# Designing a nanobody against a PadR family regulator

The target is a PadR family transcriptional regulator from Candidatus Bathyarchaeota archaeon.

Target sequence: MKPELKPTVQERSLKAFLDLAILCALTDHPMTGYEINRLFLKKHRIFIGPSTIYSKLTSMERKGWIECIRNKAGRVYGLTEKGRKIAAKMADITREIQGFIRIMLKCRD

Starting nanobody, numbered sequentially rather than by an antibody scheme: DVQLVESGGGLVQAGGSLGLSCAASGTFITNADMGWYRQAPGKQREMVATSLYDGTLNYADSAKGRFTISRDNAKNTVYLQMNSLKPEDTAVYYCNYGFEFRGRIYPNYWGQGTQVTVSS

Computed backbone of the complex, before any changes:
Amino acid sequence: MKPELKPTVQERSLKAFLDLAILCALTDHPMTGYEINRLFLKKHRIFIGPSTIYSKLTSMERKGWIECIRNKAGRVYGLTEKGRKIAAKMADITREIQGFIRIMLKCRD
Amino acid sequence: DVQLVESGGGLVQAGGSLGLSCAASGTFITNADMGWYRQAPGKQREMVATSLYDGTLNYADSAKGRFTISRDNAKNTVYLQMNSLKPEDTAVYYCNYGFEFRGRIYPNYWGQGTQVTVSS
Repeated sequence: MKPELKPTVQERSLKAFLDLAILCALTDHPMTGYEINRLFLKKHRIFIGPSTIYSKLTSMERKGWIECIRNKAGRVYGLTEKGRKIAAKMADITREIQGFIRIMLKCRD
Repeated sequence: DVQLVESGGGLVQAGGSLGLSCAASGTFITNADMGWYRQAPGKQREMVATSLYDGTLNYADSAKGRFTISRDNAKNTVYLQMNSLKPEDTAVYYCNYGFEFRGRIYPNYWGQGTQVTVSS
């Protein structure tokens, strides 16, 4: 993979799987959207806009994957039991994603 | 990753005072439940004082009136001021970071501890 394509692929991948990445982050401890964004910046050098993070958190809350456990200085999200079960299957989910991406991006010679 | 680093322990004479600090990194303590615990040789780790996210403070009976827990969210640090120290306060003191919601206890983090020794 050429160096100039690598940052674009990482950023697009993080955005495409943002809900799964957020689930993984929350297995460590509950976080605000701000803390999640700082984690992505520190670990991956990728900035996700605040509105994108909060929109995804709202969607995940509606699906019952996460819940707001504190709201004193911003909304703190933690995994629900459903969210923990999805996170526990992340290795299988990753294999399915990798398999589909290989098929989807297979070009003719 | 959450890290907690305690400091301020040492040797002090009975009746003296000592201030402990716990600096947190990798998170913000503002919305967390923070606490000080201690473990004396041959004993179980016990709560000394807690500062809950909503401002609620709790103290063990042995600490009431002598110890004060406080926090500085801007410095991401929690403190334990210990006055009128007794030999019975000799222990390793640990900082704790955690969350509890509707009976669920999320993963807790502990510092490495700081030794407090009170001589007679």

All structures and binding outcomes here are computed predictions, not experimental measurements.

## Design 1

What happens with Ala32Leu and Asp33Tyr in the binder's CDR1, Tyr53Val in CDR2 and Phe101Tyr in CDR3? The calculation strongly disfavors them and finds no reliable pose. In the starting design, Asp33 forms a salt bridge with target Arg70, Tyr53 lies against target Arg70 and Lys72, and Phe101 covers target Glu67 and Ile69. Losing the charge pair or the Tyr53 ring could explain the result.

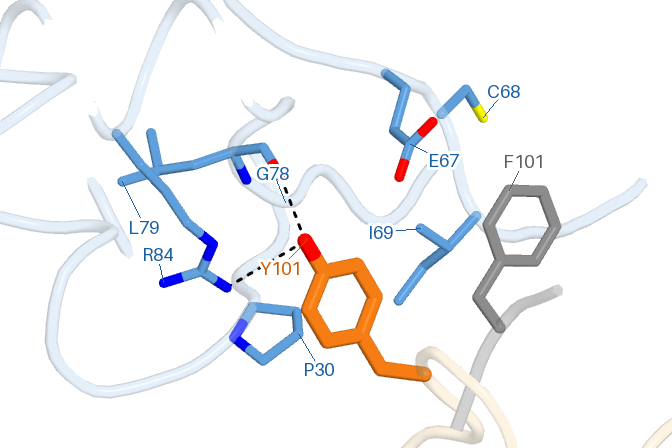
Phe101Tyr near target Glu67 and Ile69, with the old side chain gray, the new one orange and target residues blue. Dashes in these pictures mark polar contacts in a single prediction; the description keeps to bonds found in a majority of the models.

## Design 2

How does CDR3 take Tyr97Phe, Phe99Asn, Arg104Thr and Tyr106Ser? This design is far inferior to the start by the score, and its placement is uncertain. The rings of Phe99 and Tyr106 both cover target Pro30 and Ile69, while Arg104 pairs with target Glu67. Small polar side chains probably replace neither the hydrophobic cover nor the charge.

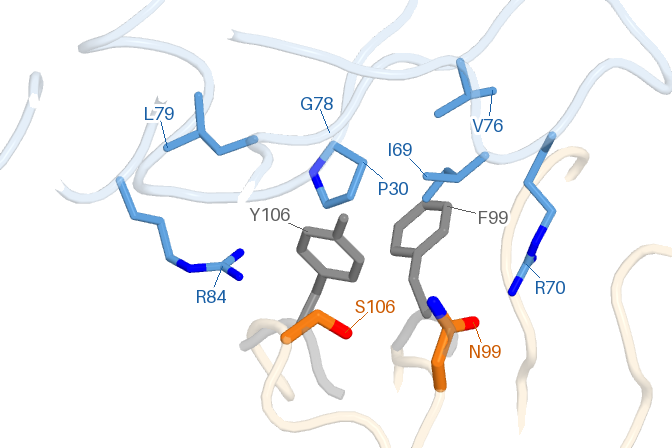
Tyr106Ser and Phe99Asn, overlaid on the earlier pose, near target Pro30 and Ile69.

## Design 3

And Phe28His alone, in CDR1? It is expected to enhance affinity, making this the best design so far. Phe28 rested against target Tyr34, Glu35 and Arg38, whereas His28 meets target Ala73 in a shifted pose. Binder Thr30 also reaches that alanine, and binder Asn31 gains contacts with target Arg70 and the Lys72 backbone.

Binder Val2 and Tyr97 lose their packing on target His29, but the like charges of binder Asp1 and target Asp28 separate. The benefit may come from this repositioning as a whole.

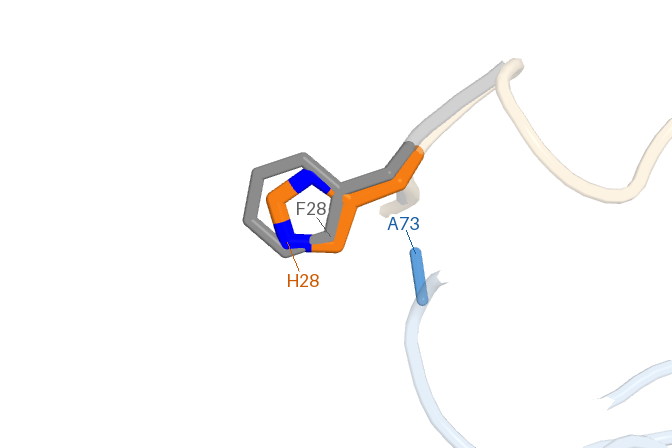
Phe28His beside target Ala73, with the old binder overlaid on the new pose.

## Design 4

What if the reversal His28Phe comes with Asp33Tyr, Tyr53Trp and, in CDR3, Tyr109Lys? The set is predicted to be severely damaging, with no dependable pose. Besides undoing the previous replacement, it removes Tyr109's hydrogen bond to target Glu35. It also puts bulkier rings beside target Arg70 while taking away that residue's acidic partner, plausibly a poor trade.

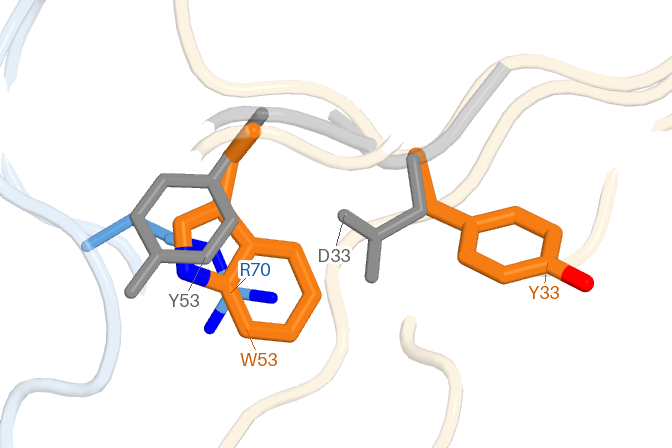
Tyr53Trp and Asp33Tyr, overlaid on the earlier pose, around target Arg70.

## Design 5

What do Phe99Tyr and Pro107Ala do in CDR3? The calculation favors the pair, and both join His28 in the best design so far. Tyr99 keeps the phenylalanine's packing on target Pro30, Ile69, Arg70 and Val76. Ala107 settles against target His29, where the proline had no lasting contact.

The pose moves again, bringing binder Val2, Gly26 and Thr27 onto target His29 at the expense of the contacts Thr30 and Asn31 had gained. Enclosing that histidine may be what helps, though neither replacement can be credited alone.

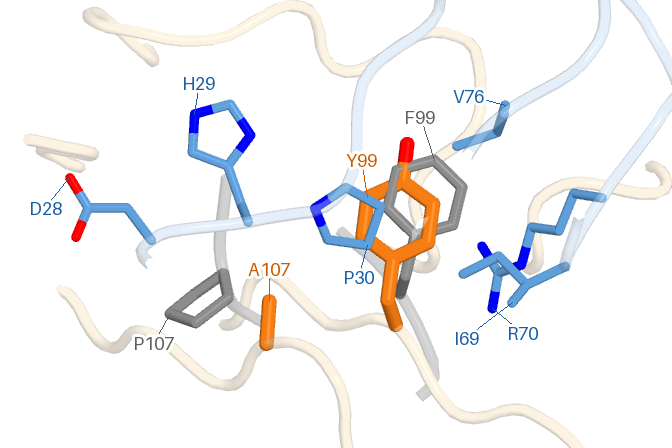
Phe99Tyr and Pro107Ala near target His29, Pro30, Ile69, Arg70 and Val76.

## Design 6

What follows from Thr27Arg, Asp33Ser, Asp54Glu and Tyr109Trp, spread across all three loops? They are expected to reduce affinity sharply, and no convincing pose emerges. Thr27 had packed against and hydrogen-bonded to target His29, and Tyr109 had bonded to the backbone of target Asp28. Disturbing this patch while losing Asp33's salt bridge is a likely cause.

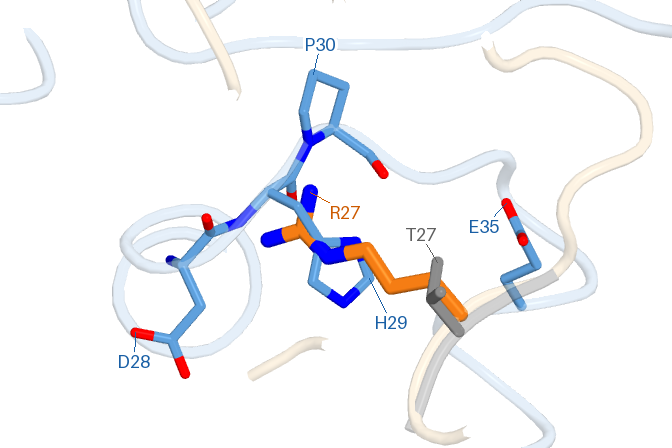
Thr27Arg, overlaid on the earlier pose, near target Asp28 and His29.

## Design 7

How much does Tyr97Thr, at the base of CDR3, matter? By the score, it is greatly inferior to the best design so far. Tyr97 only grazes target His29, and threonine makes no lasting contact, so direct interactions hardly explain the drop. Binder Tyr99 also loses target Val76, suggesting that the ring at 97 helps hold the loop in position.

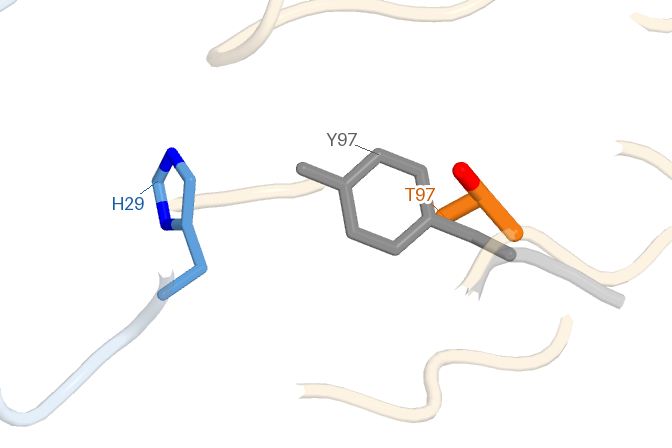
Tyr97Thr beside target His29.

## Design 8

What about Asp54Glu in CDR2 with Arg104Pro in CDR3? The pair is heavily disfavored by the calculation, which cannot place the binder reliably. Asp54 merely brushes target Lys72. Arg104, although near the like charge of target Arg84, makes a salt bridge to target Glu67 and a hydrogen bond to the target's Leu79 backbone. Proline's side chain offers neither and may distort the loop, making it the likelier culprit.

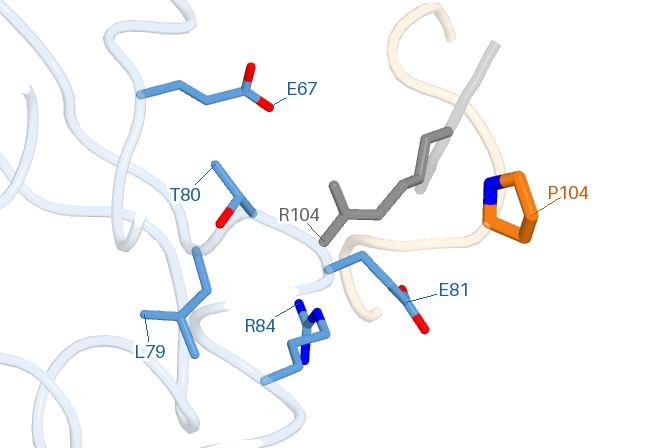
Arg104Pro near target Glu67, Leu79 and Arg84.

## Design 9

Suppose Asp54Glu comes instead with His28Lys, Arg104Asn and Tyr106Leu? This is predicted to be damaging, though less drastically. His28, which now packs against target Glu35, gives way to a lysine that may be repelled by target Arg38. Asn104 loses the arginine's bonds. Leu106 still covers target Pro30 and Ile69 but gives up target Gly78 and a hydrogen bond to target Glu67.

Glu54 gains a backbone hydrogen bond to target Lys72, and binder Phe101 and Arg102 engage target Glu67, apparently without making up the difference.

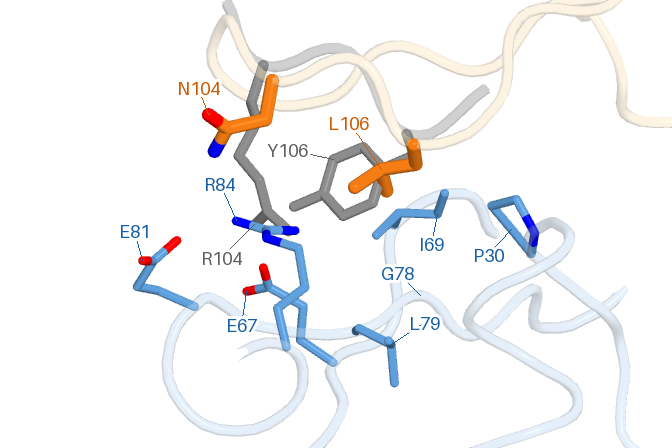
Tyr106Leu and Arg104Asn near target Pro30, Glu67, Ile69 and Arg84.

## Design 10

Does Thr30Arg in CDR1 make a difference? It is predicted to be tolerated, with essentially no change, and is not carried forward. Neither side chain holds a lasting contact with the target, which probably leaves room for the longer, charged one.

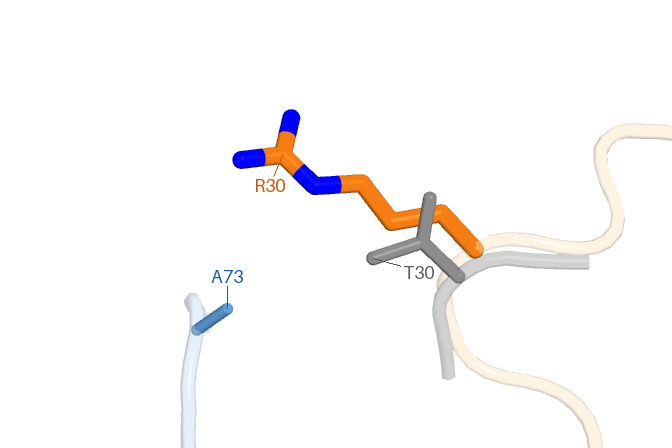
Thr30Arg with target Ala73.

## Design 11

What comes of Thr27Val and Asp33Glu in CDR1 with Glu100Trp and Phe101Trp in CDR3? The result is far inferior by the score. Val27 still touches target His29 but lacks the hydroxyl to hydrogen-bond with it, and binder Val2 loses that histidine too.

Yet Glu33 keeps the salt bridge to target Arg70, and Trp100 makes a backbone hydrogen bond to the same residue. Trp101 adds packing on target Glu67 and a bond to the target's Ile69 backbone. The contacts leave so large a decline mostly unexplained.

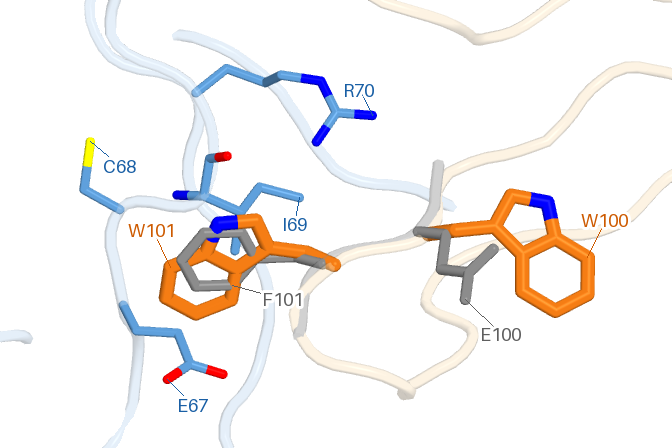
Phe101Trp and Glu100Trp near target Glu67, Ile69 and Arg70.

## Design 12

How do Asp33Asn, Tyr53Ser, Tyr99Lys and Phe101Pro fare? A steep reduction in affinity is expected, and no pose is trustworthy. The binder loses the rings that covered target Ile69, Arg70, Lys72 and Val76. Target Arg70 would also lose its counter-charge and face a lysine, which is probably unfavorable.

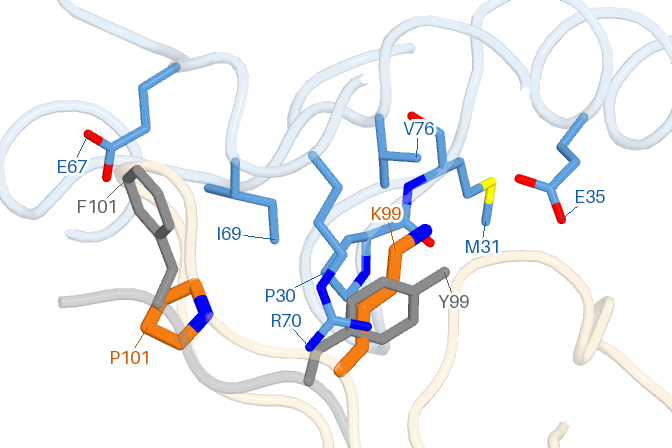
Tyr99Lys and Phe101Pro, overlaid on the earlier pose, near target Pro30, Ile69 and Arg70.

## Design 13

And Asn31Leu in CDR1 with Tyr99Ala, Tyr106Leu and Ala107Ser in CDR3? The calculation strongly disfavors them, leaving the pose unresolved. Asn31 had touched target Val76, and Ala107 target His29. Shrinking both tyrosines likely uncovers target Pro30 and Ile69. Since Leu106 retained a pose in design 9, it seems insufficient to explain this result alone.

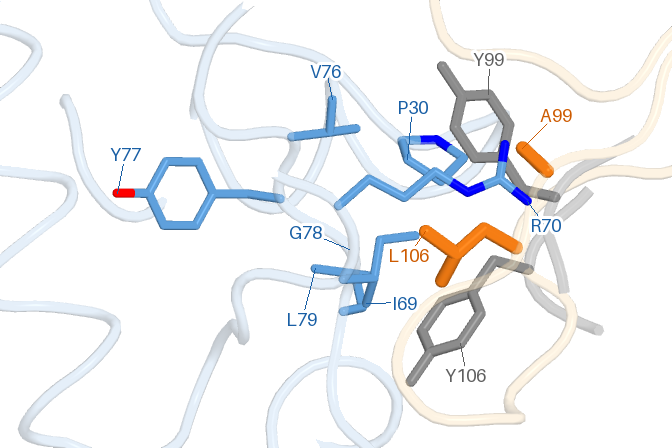
Tyr106Leu and Tyr99Ala, overlaid on the earlier pose, near target Pro30, Ile69 and Val76.

## Design 14

What is the effect of Thr30Ser in CDR1 with Gly98Arg, Phe101Trp and Ala107Asn in CDR3? It is predicted to be very damaging, with no credible pose. Thr30 has no lasting contact to lose, Gly98 only skims target Arg70, and Trp101 fitted against target Ile69 in design 11. Ala107 sits against target His29, where a larger, polar asparagine may fit poorly.

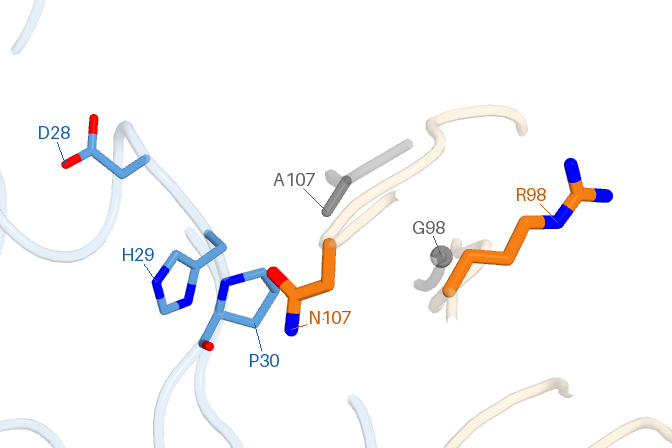
Ala107Asn and Gly98Arg, with target Asp28, His29 and Pro30.

## Design 15

What happens with Tyr53Lys in CDR2 and Tyr99His in CDR3? The design is markedly inferior by the score and has no settled pose. Tyr53 lay along target Arg70 and Lys72, so lysine would put a positive charge beside two others. The smaller, more polar histidine may also cover target Pro30, Ile69 and Val76 less well.

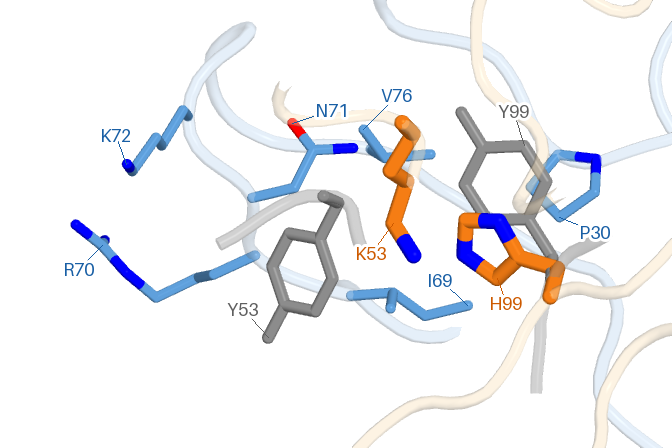
Tyr99His and Tyr53Lys near target Ile69, Arg70, Lys72 and Val76.

## Design 16

What if Thr30Ser, Gly98Arg and Phe101Trp come with His28Tyr? This combination is predicted to be advantageous, and all four replacements are kept. Tyr28 preserves the packing on target Glu35, while Ser30 only grazes that residue and Arg98 only grazes target Arg70. Trp101 extends from target Ile69 onto Glu67, and its indole can donate a hydrogen bond to the Ile69 backbone.

Those gains may help, but they also appeared in design 11, so context evidently matters. Design 14 shares three of these replacements, suggesting that its Asn107 was harmful, that Tyr28 is helpful, or both.

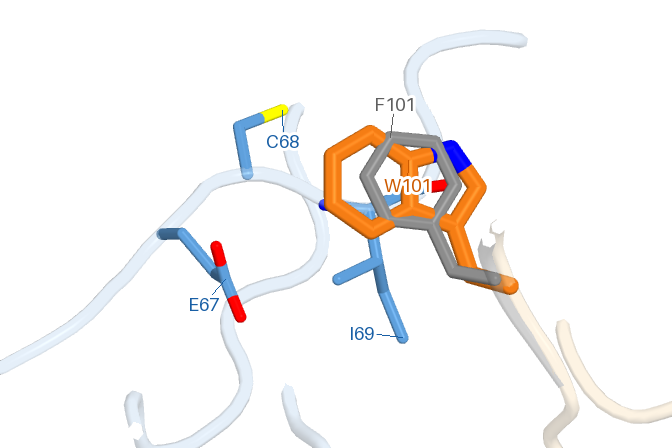
Phe101Trp against target Glu67, Cys68 and Ile69.

## What the target asks of a binder

Design 16 is the best overall, far superior to the start by the score and with a confidently predicted interface. It carries Phe28Tyr, Thr30Ser, Gly98Arg, Phe99Tyr, Phe101Trp and Pro107Ala.

Final sequence: DVQLVESGGGLVQAGGSLGLSCAASGTYISNADMGWYRQAPGKQREMVATSLYDGTLNYADSAKGRFTISRDNAKNTVYLQMNSLKPEDTAVYYCNYRYEWRGRIYANYWGQGTQVTVSS

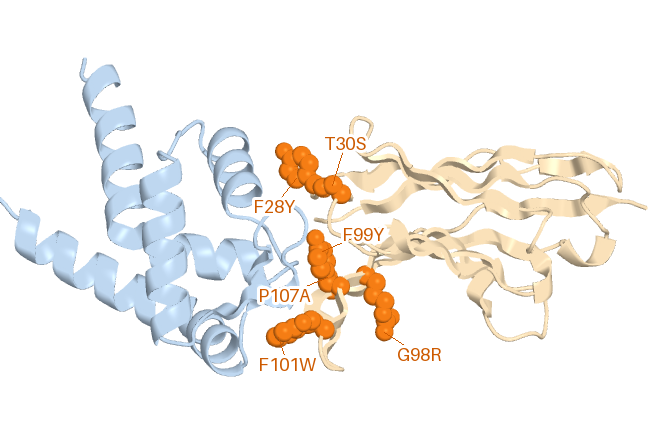
The final complex, with the target pale blue, the binder pale orange and side chains that differ from the start as orange spheres.

The predictions favor large aromatic side chains at binder positions 99, 101 and 106, covering target Pro30, Ile69 and Val76 between them. They favor complementary charges alongside, with binder Asp33 facing target Arg70 and binder Arg104 facing target Glu67. Binder Tyr53 lies along target Arg70, and binder Tyr28 along target Glu35. Around target His29, the preferred arrangement is a hydrogen-bonding Thr27, a small Ala107 and the ring of Tyr97. Binder position 30 appears permissive.

The calculations argue against threonine at 97, stripping rings from the hydrophobic patch, removing either salt bridge, and placing lysines near the target's arginines. Only the first of these is tested alone, so the others remain inferences from combined replacements.